Engineer: The target is a T9SS type A sorting domain-containing protein from Chitinophagaceae: MINEVLVNPDPFTNAFTLEINCNQNLHAIVRLINAEDRIVKLFSWYLLKGANITSIEDISSTVGGKCRLDVINQDGTLLHTIDVTQSN

The starting binder is a nanobody, numbered sequentially along its chain: QVQLQESGGGLVQAGGSLRLSCVASGRTSRLDFMVWFRQAPGKERKFVAAIDDDYKVYAESVKGRFTISRDNAKNTVHLQMNSLKPEDTAVYYCHSDDYSTGEVYWGKGTQVTVSS

The predicted pose of the binder on its target:
Amino acid sequence: MINEVLVNPDPFTNAFTLEINCNQNLHAIVRLINAEDRIVKLFSWYLLKGANITSIEDISSTVGGKCRLDVINQDGTLLHTIDVTQSN
Amino acid sequence: QVQLQESGGGLVQAGGSLRLSCVASGRTSRLDFMVWFRQAPGKERKFVAAIDDDYKVYAESVKGRFTISRDNAKNTVHLQMNSLKPEDTAVYYCHSDDYSTGEVYWGKGTQVTVSS
Repeated sequence: MINEVLVNPDPFTNAFTLEINCNQNLHAIVRLINAEDRIVKLFSWYLLKGANITSIEDISSTVGGKCRLDVINQDGTLLHTIDVTQSN
Repeated sequence: QVQLQESGGGLVQAGGSLRLSCVASGRTSRLDFMVWFRQAPGKERKFVAAIDDDYKVYAESVKGRFTISRDNAKNTVHLQMNSLKPEDTAVYYCHSDDYSTGEVYWGKGTQVTVSS
């Protein structure tokens, strides 16, 4: 379902561009979890086959460090997870 | 080990309202992320709404009609369903995962039936 998830820049400070490449249309739930295991972004996205690009902005940071970005299918299945790094 | 129990389902006429509850019990060190899913007969399970401390997310089909909320004690999540339509007929499931450990929890579901 998901071929690739790209974050630019990585490390990021308070924003990044998110690209999700998928081989079919799907409804996704996207969550960004910070280094303290707290969700700091949570949204739904109807992904079209091919490249899907959006900006994630205003990402607050109290700690910086290793974050995790999860892509969840509308049926609750975890489709993809990547580590990304937040700079202070 | 966490157990999730849904309640509040039933039969209601189109245009009516229901309020679902999901109670978490057991060892609940971090149940911050809670999700409602639904599954109509013969269909795949679909996302309805999710809540975390500062965030609420809704499927497009329920925006403006459904509201997810959490009690002050944080062990109970509600789904207020207004302006119900026959297409909302499904078994509604409560779901959580502990993303620090990877453990996944599902309730047994509660039936919602909306008659025209």

How does it sit?

Analyst: It covers target strands and the loops around Asp37 and Gln74. Binder Phe33, Tyr55 and Tyr99 gather around target Ile39, while binder Asp53 and Asp97 form salt bridges with target Arg38 and Arg31. Framework residues Phe37, Arg45 and Phe47 hold the target's Gln74 loop. All structures and binding effects here are computed, with none tested by experiment.

Engineer: In CDR3, Ser100 only grazes target Asp37. In which direction does S100R push binding?

Analyst: Upward, in the prediction, making this the current lead. Arginine lies against target Asp37 and hydrogen-bonds to its backbone, probably helped by its longer reach.

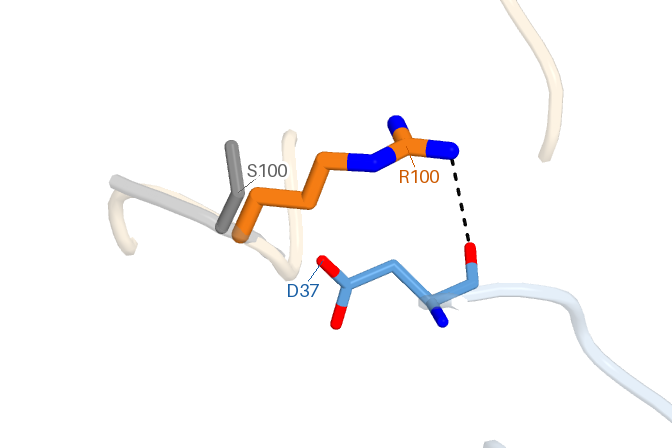
S100R beside target Asp37, with the old side chain gray, the new one orange and target residues blue. In every panel, a dashed line is a polar contact in that particular model; the description keeps to bonds found in a majority of the models.

Engineer: Binder Phe33 touches target Ile39, Leu42 and Ile72, and Asp97 pairs with target Arg31. In CDR2, Val57 rests on target Leu42 through Ser44, and Tyr58 brushes Ser44. Is F33L/V57T/Y58K/D97Q a stronger binder than the current lead?

Analyst: No, it is predicted to be far weaker, with no reliable placement. Losing a salt bridge and hydrophobic surface may both matter.

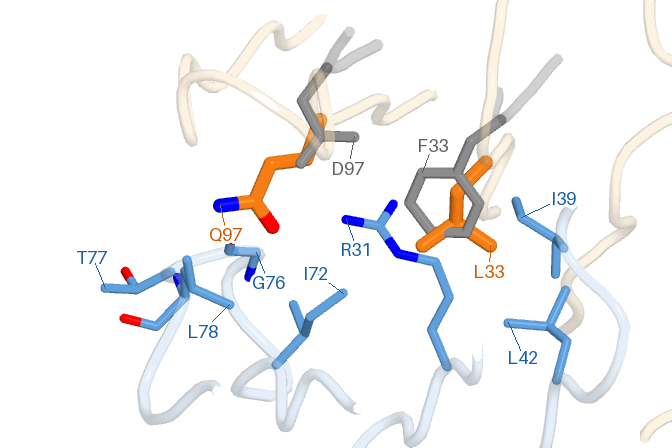
F33L and D97Q with target Arg31, Ile39, Leu42 and Ile72.

Engineer: Asp52 in CDR2 lies against target Ile39. Should D52Y be considered a downgrade?

Analyst: No, a predicted upgrade, and it carries forward. Tyrosine keeps that contact and adds a hydrogen bond to the Ile39 backbone. A ring plausibly suits this hydrophobic neighbor better than a carboxylate does.

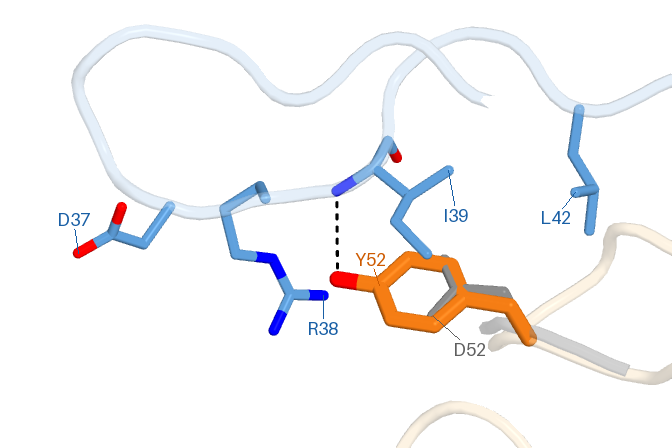
D52Y with target Asp37, Arg38, Ile39 and Leu42.

Engineer: Does Y52I, replacing that hydrogen-bonding ring on target Ile39, damage the interface?

Analyst: Yes, predicted binding suffers badly. Isoleucine still touches Ile39 but loses the hydrogen bond, and binder Tyr99 slips off target Arg31. Hydrophobicity alone seems insufficient.

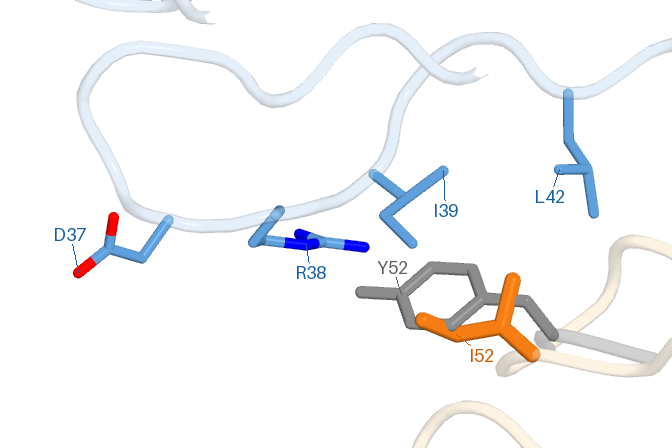
Y52I with target Asp37, Arg38, Ile39 and Leu42.

Engineer: Which way does Y52L, at the same contact with target Ile39, move binding?

Analyst: Sharply downward in the model, which finds no dependable arrangement. Leucine, like isoleucine, may lack the ring's reach and flat face.

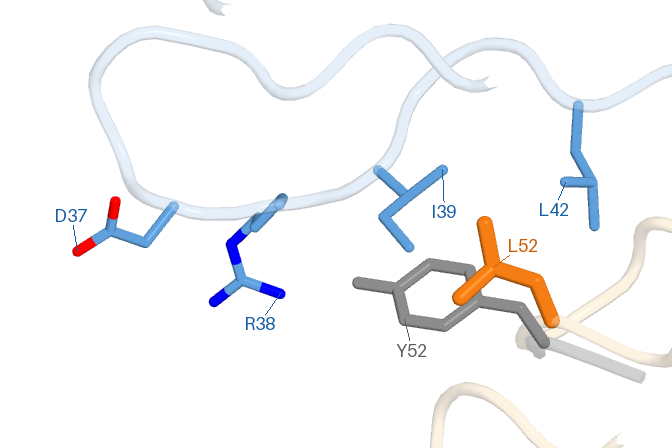
Y52L with target Asp37, Arg38, Ile39 and Leu42.

Engineer: Phe33 in CDR1 contacts target Ile39 and Leu42, while Thr101 in CDR3 has no lasting contact. Does F33M/T101R bind more strongly?

Analyst: Yes, it is predicted to, and both mutations stay. Met33 keeps those contacts, Arg101 makes no consistent ones, and binder Tyr99 loses its backbone hydrogen bond to target Arg68. Flexible methionine may fit well, but neither mutation can be credited alone.

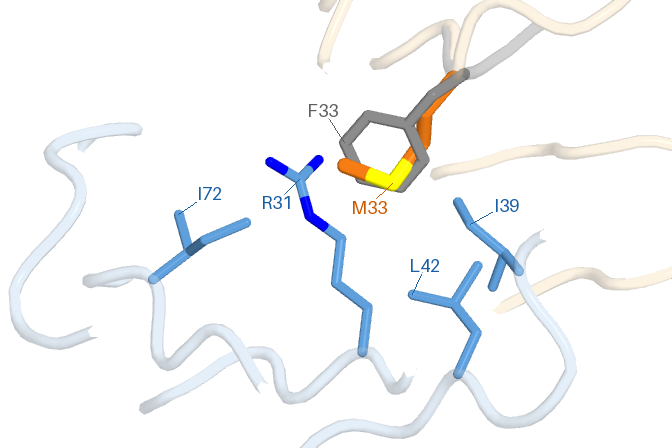
F33M with target Arg31, Ile39, Leu42 and Ile72.

Engineer: Binder Tyr55 touches target Val40 and Leu42 and hydrogen-bonds to the Val40 backbone. Arg100 holds target Asp37. Is Y55P/R100E a downgrade?

Analyst: Yes, a large predicted one, without a credible docking position. Proline may distort CDR2, and glutamate may repel target Asp37.

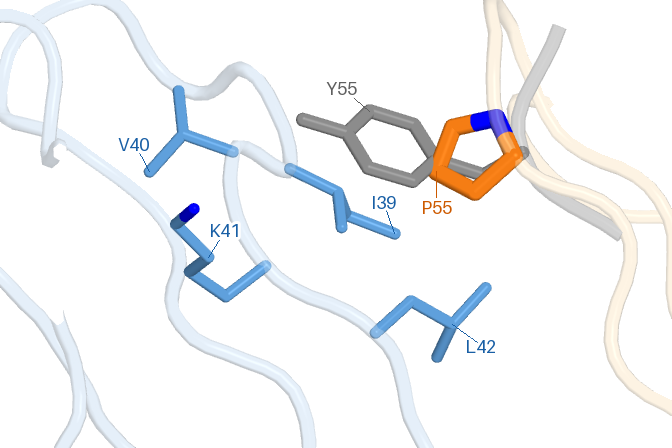
Y55P, laid onto the earlier design's pose, with target Ile39, Val40, Lys41 and Leu42.

Engineer: Binder Tyr52, Tyr55 and Arg100 bond to the target backbone at Ile39, Val40 and Asp37. Tyr99 also bonds to Asp37 and covers target Arg31, Ile33 and Ile39. Does Y52R/Y55I/Y99D/R100I harm the interface?

Analyst: Yes, severely, by prediction, and its placement is uncertain. Removing three rings together probably strips away too much packing.

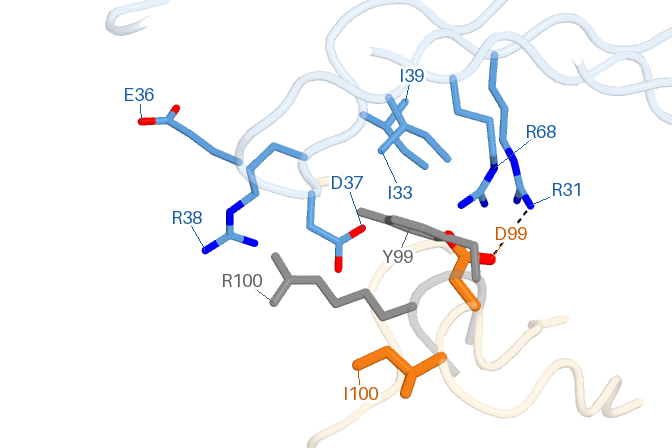
Y99D and R100I with target Arg31, Ile33, Asp37, Arg38, Ile39 and Arg68.

Engineer: Binder Tyr52 and Tyr99 both lean on target Ile39, Asp53 now only skims target Arg38, and Asp97 pairs with target Arg31. Where does Y52S/D53E/D97E/Y99K send binding?

Analyst: Far downward, computationally, with no trustworthy complex. Both acids keep their charge, so the lost rings are plausible causes, though nothing isolates them.

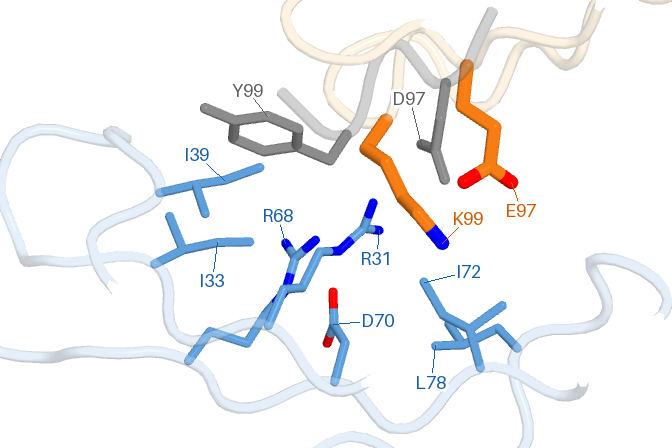
Y99K and D97E, laid onto the earlier design's pose, with target Arg31, Ile33, Ile39 and Arg68.

Engineer: Tyr55 still touches target Val40 and Leu42, with its hydrogen bond to Val40. Is the Y55L mutant stronger?

Analyst: Yes, stronger in the prediction, and it becomes the current lead. Leucine gives up the hydrogen bond but contacts the whole target stretch from Ile39 to Leu42. Binder Met33 also reaches target Arg31, and Tyr52 reaches target Arg38. Close nonpolar fit apparently outweighs that bond.

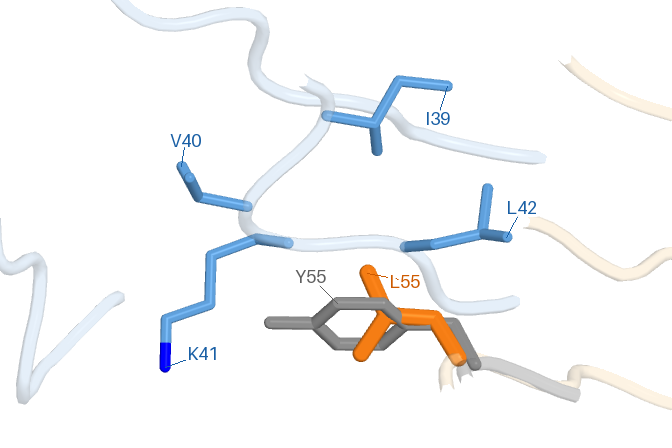
Y55L with target Ile39, Val40, Lys41 and Leu42.

Engineer: Arg30 in CDR1 initially bonded to the backbone of target Asp37 but now has no stable partner. Is R30S a step down?

Analyst: Yes, a predicted step down. Serine has no stable partner either. Binder Asp32 gains a salt bridge to target Arg31, but Tyr52 loses its hydrogen bond and Tyr99 leaves target Arg31 and Ile39. The effect looks indirect.

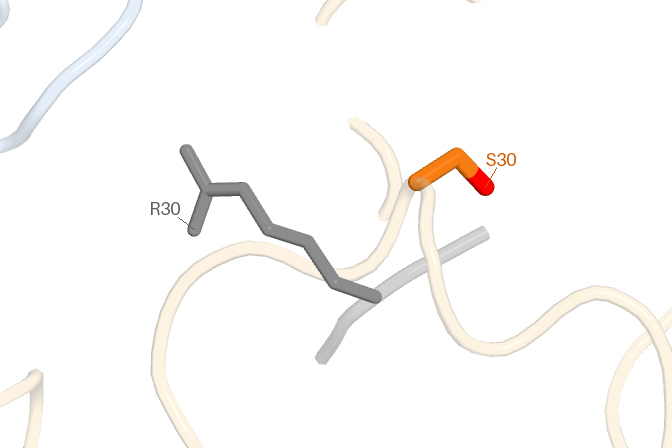
R30S, with the old binder laid onto the new pose and no target residue close enough to draw.

Engineer: Tyr52 now touches target Arg38 and Ile39, bonding to the latter's backbone. Does Y52R hurt?

Analyst: Yes, modelled binding suffers greatly. Arginine retains the hydrogen bond but puts positive charge beside target Arg38, and binder Leu55 loses target Ile39. Repulsion probably compounds the loss of the ring.

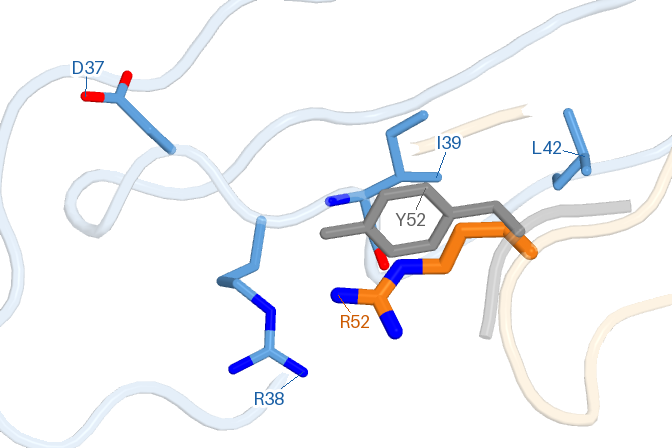
Y52R with target Asp37, Arg38, Ile39 and Leu42.

Engineer: Binder Asp53 and Asp97 form salt bridges with target Arg38 and Arg31, respectively. Which way does D53G/D97E push binding?

Analyst: Downward, as predicted. Glu97 preserves its bridge, while Gly53 makes no lasting contact. The missing bridge is the likelier cause, although the longer acid could contribute.

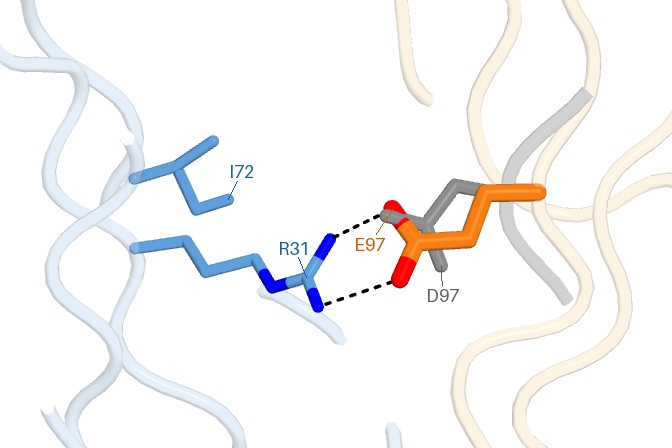
D97E with target Arg31 and Ile72.

Engineer: Tyr99 covers target Arg31, Ile33, Asp37 and Ile39. It bonds to the Asp37 and Ile39 backbones, and its own backbone again bonds to target Arg68. Is Y99Q stronger?

Analyst: No, it is predicted to be about equivalent, so tyrosine stays. Glutamine still touches both isoleucines and bonds to Asp37 and Arg68, which may be enough, even though binder Arg100 loses its hydrogen bond.

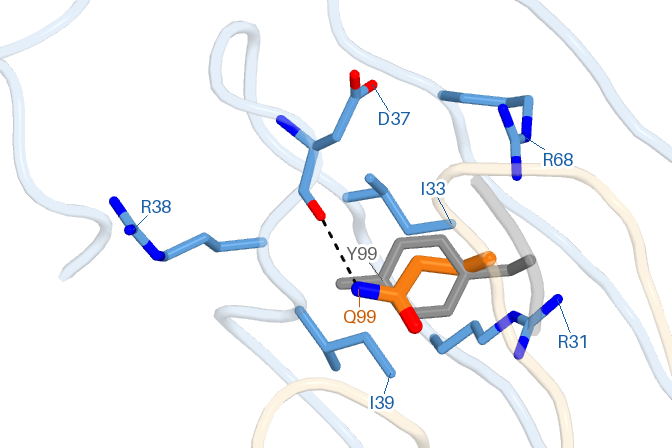
Y99Q with target Arg31, Ile33, Asp37, Arg38, Ile39 and Arg68.

Engineer: Tyr99 has those same contacts, while binder Arg30, Leu31 and Val104 have no persistent ones. Is R30S/L31D/Y99F/V104H a downgrade?

Analyst: No, a predicted upgrade, and all four are kept. Phe99 retains target Arg31, Ile33, Ile39 and the backbone bond to Arg68. The hydroxyl's hydrogen bonds disappear, as does the one from Tyr52, and the other new residues stay off the target. The contacts don't explain the gain, and R30S alone was unfavorable, so context seems to matter.

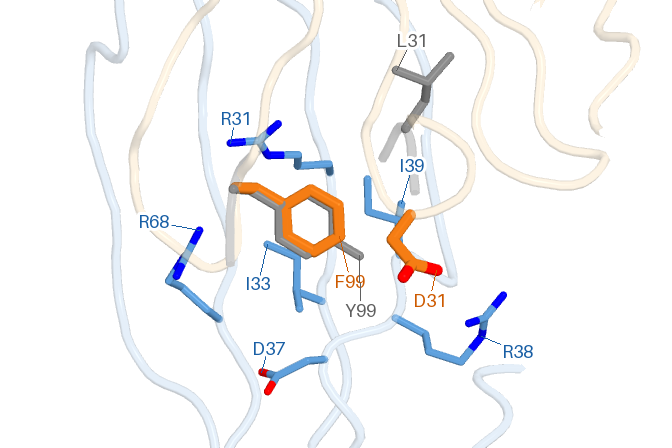
Y99F and L31D with target Arg31, Ile33, Asp37, Arg38, Ile39 and Arg68.

Engineer: Binder Tyr52 rests on target Arg38 and Ile39, and Val57 on target Leu42, Phe43 and Ser44. Does Y52L/V57A damage the interface?

Analyst: Yes, heavily, in the prediction. Leu52 loses target Arg38 and Ala57 loses target Ser44. Y52L was already very costly alone, so alanine's share is unclear.

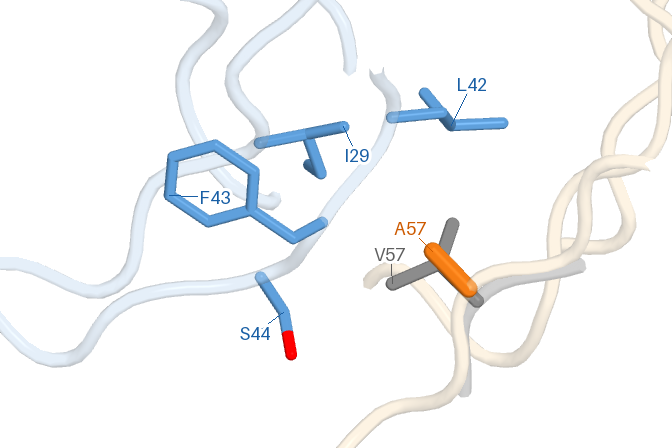
V57A with target Ile29, Leu42, Phe43 and Ser44.

Engineer: Binder Val57 lies along that strand, Tyr58 brushes target Ser44, Asp97 pairs with target Arg31, and Phe99 covers Arg31 and target Ile33 and Ile39. What does V57F/Y58L/D97I/F99M do to binding?

Analyst: It drives predicted binding far down, leaving no convincing placement. Ile97 cannot form a salt bridge, and Phe57 may crowd the strand, but the causes can't be separated.

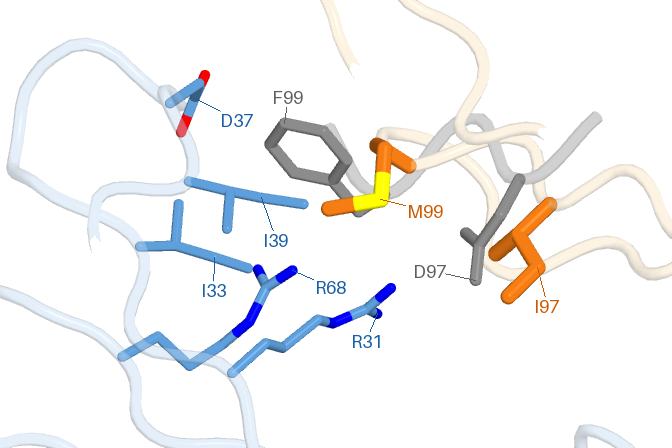
F99M and D97I with target Arg31, Ile33, Asp37, Ile39 and Arg68.

Engineer: Which design is best overall?

Analyst: The one carrying R30S/L31D/F33M/D52Y/Y55L/Y99F/S100R/T101R/V104H. It is predicted to bind far better than the start, with a confidently modelled interface: QVQLQESGGGLVQAGGSLRLSCVASGRTSSDDMMVWFRQAPGKERKFVAAIYDDLKVYAESVKGRFTISRDNAKNTVHLQMNSLKPEDTAVYYCHSDDFRRGEHYWGKGTQVTVSS

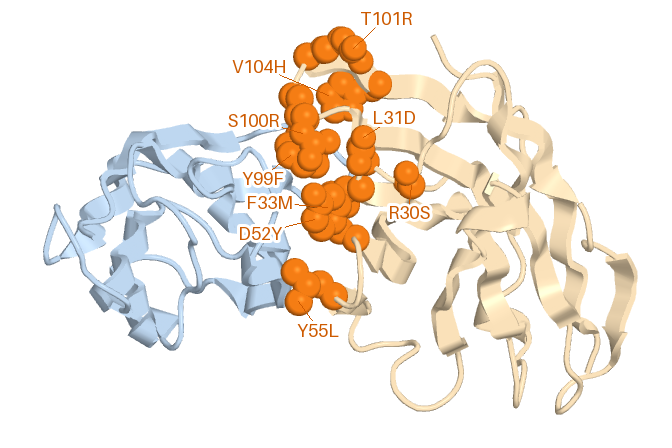
The final complex, with the target pale blue, the binder pale orange and side chains that differ from the start as orange spheres.

Engineer: What does this target want from a binder?

Analyst: The predictions favor close packing around target Ile39 and Leu42, supplied by binder Met33, Tyr52, Leu55, Val57 and Phe99. Position 52 prefers tyrosine to every alternative tried, 55 prefers leucine to tyrosine, and 99 accommodates an aromatic ring or glutamine. They also favor aspartates at 53 and 97 facing target Arg38 and Arg31, and arginine at 100 reaching target Asp37. The framework contacts with the target's Gln74 loop persist, though no mutation probes them.

Avoid aliphatic or positive side chains at 52. Be wary of removing either salt bridge or replacing several packing residues at once, although that evidence comes from combined mutations.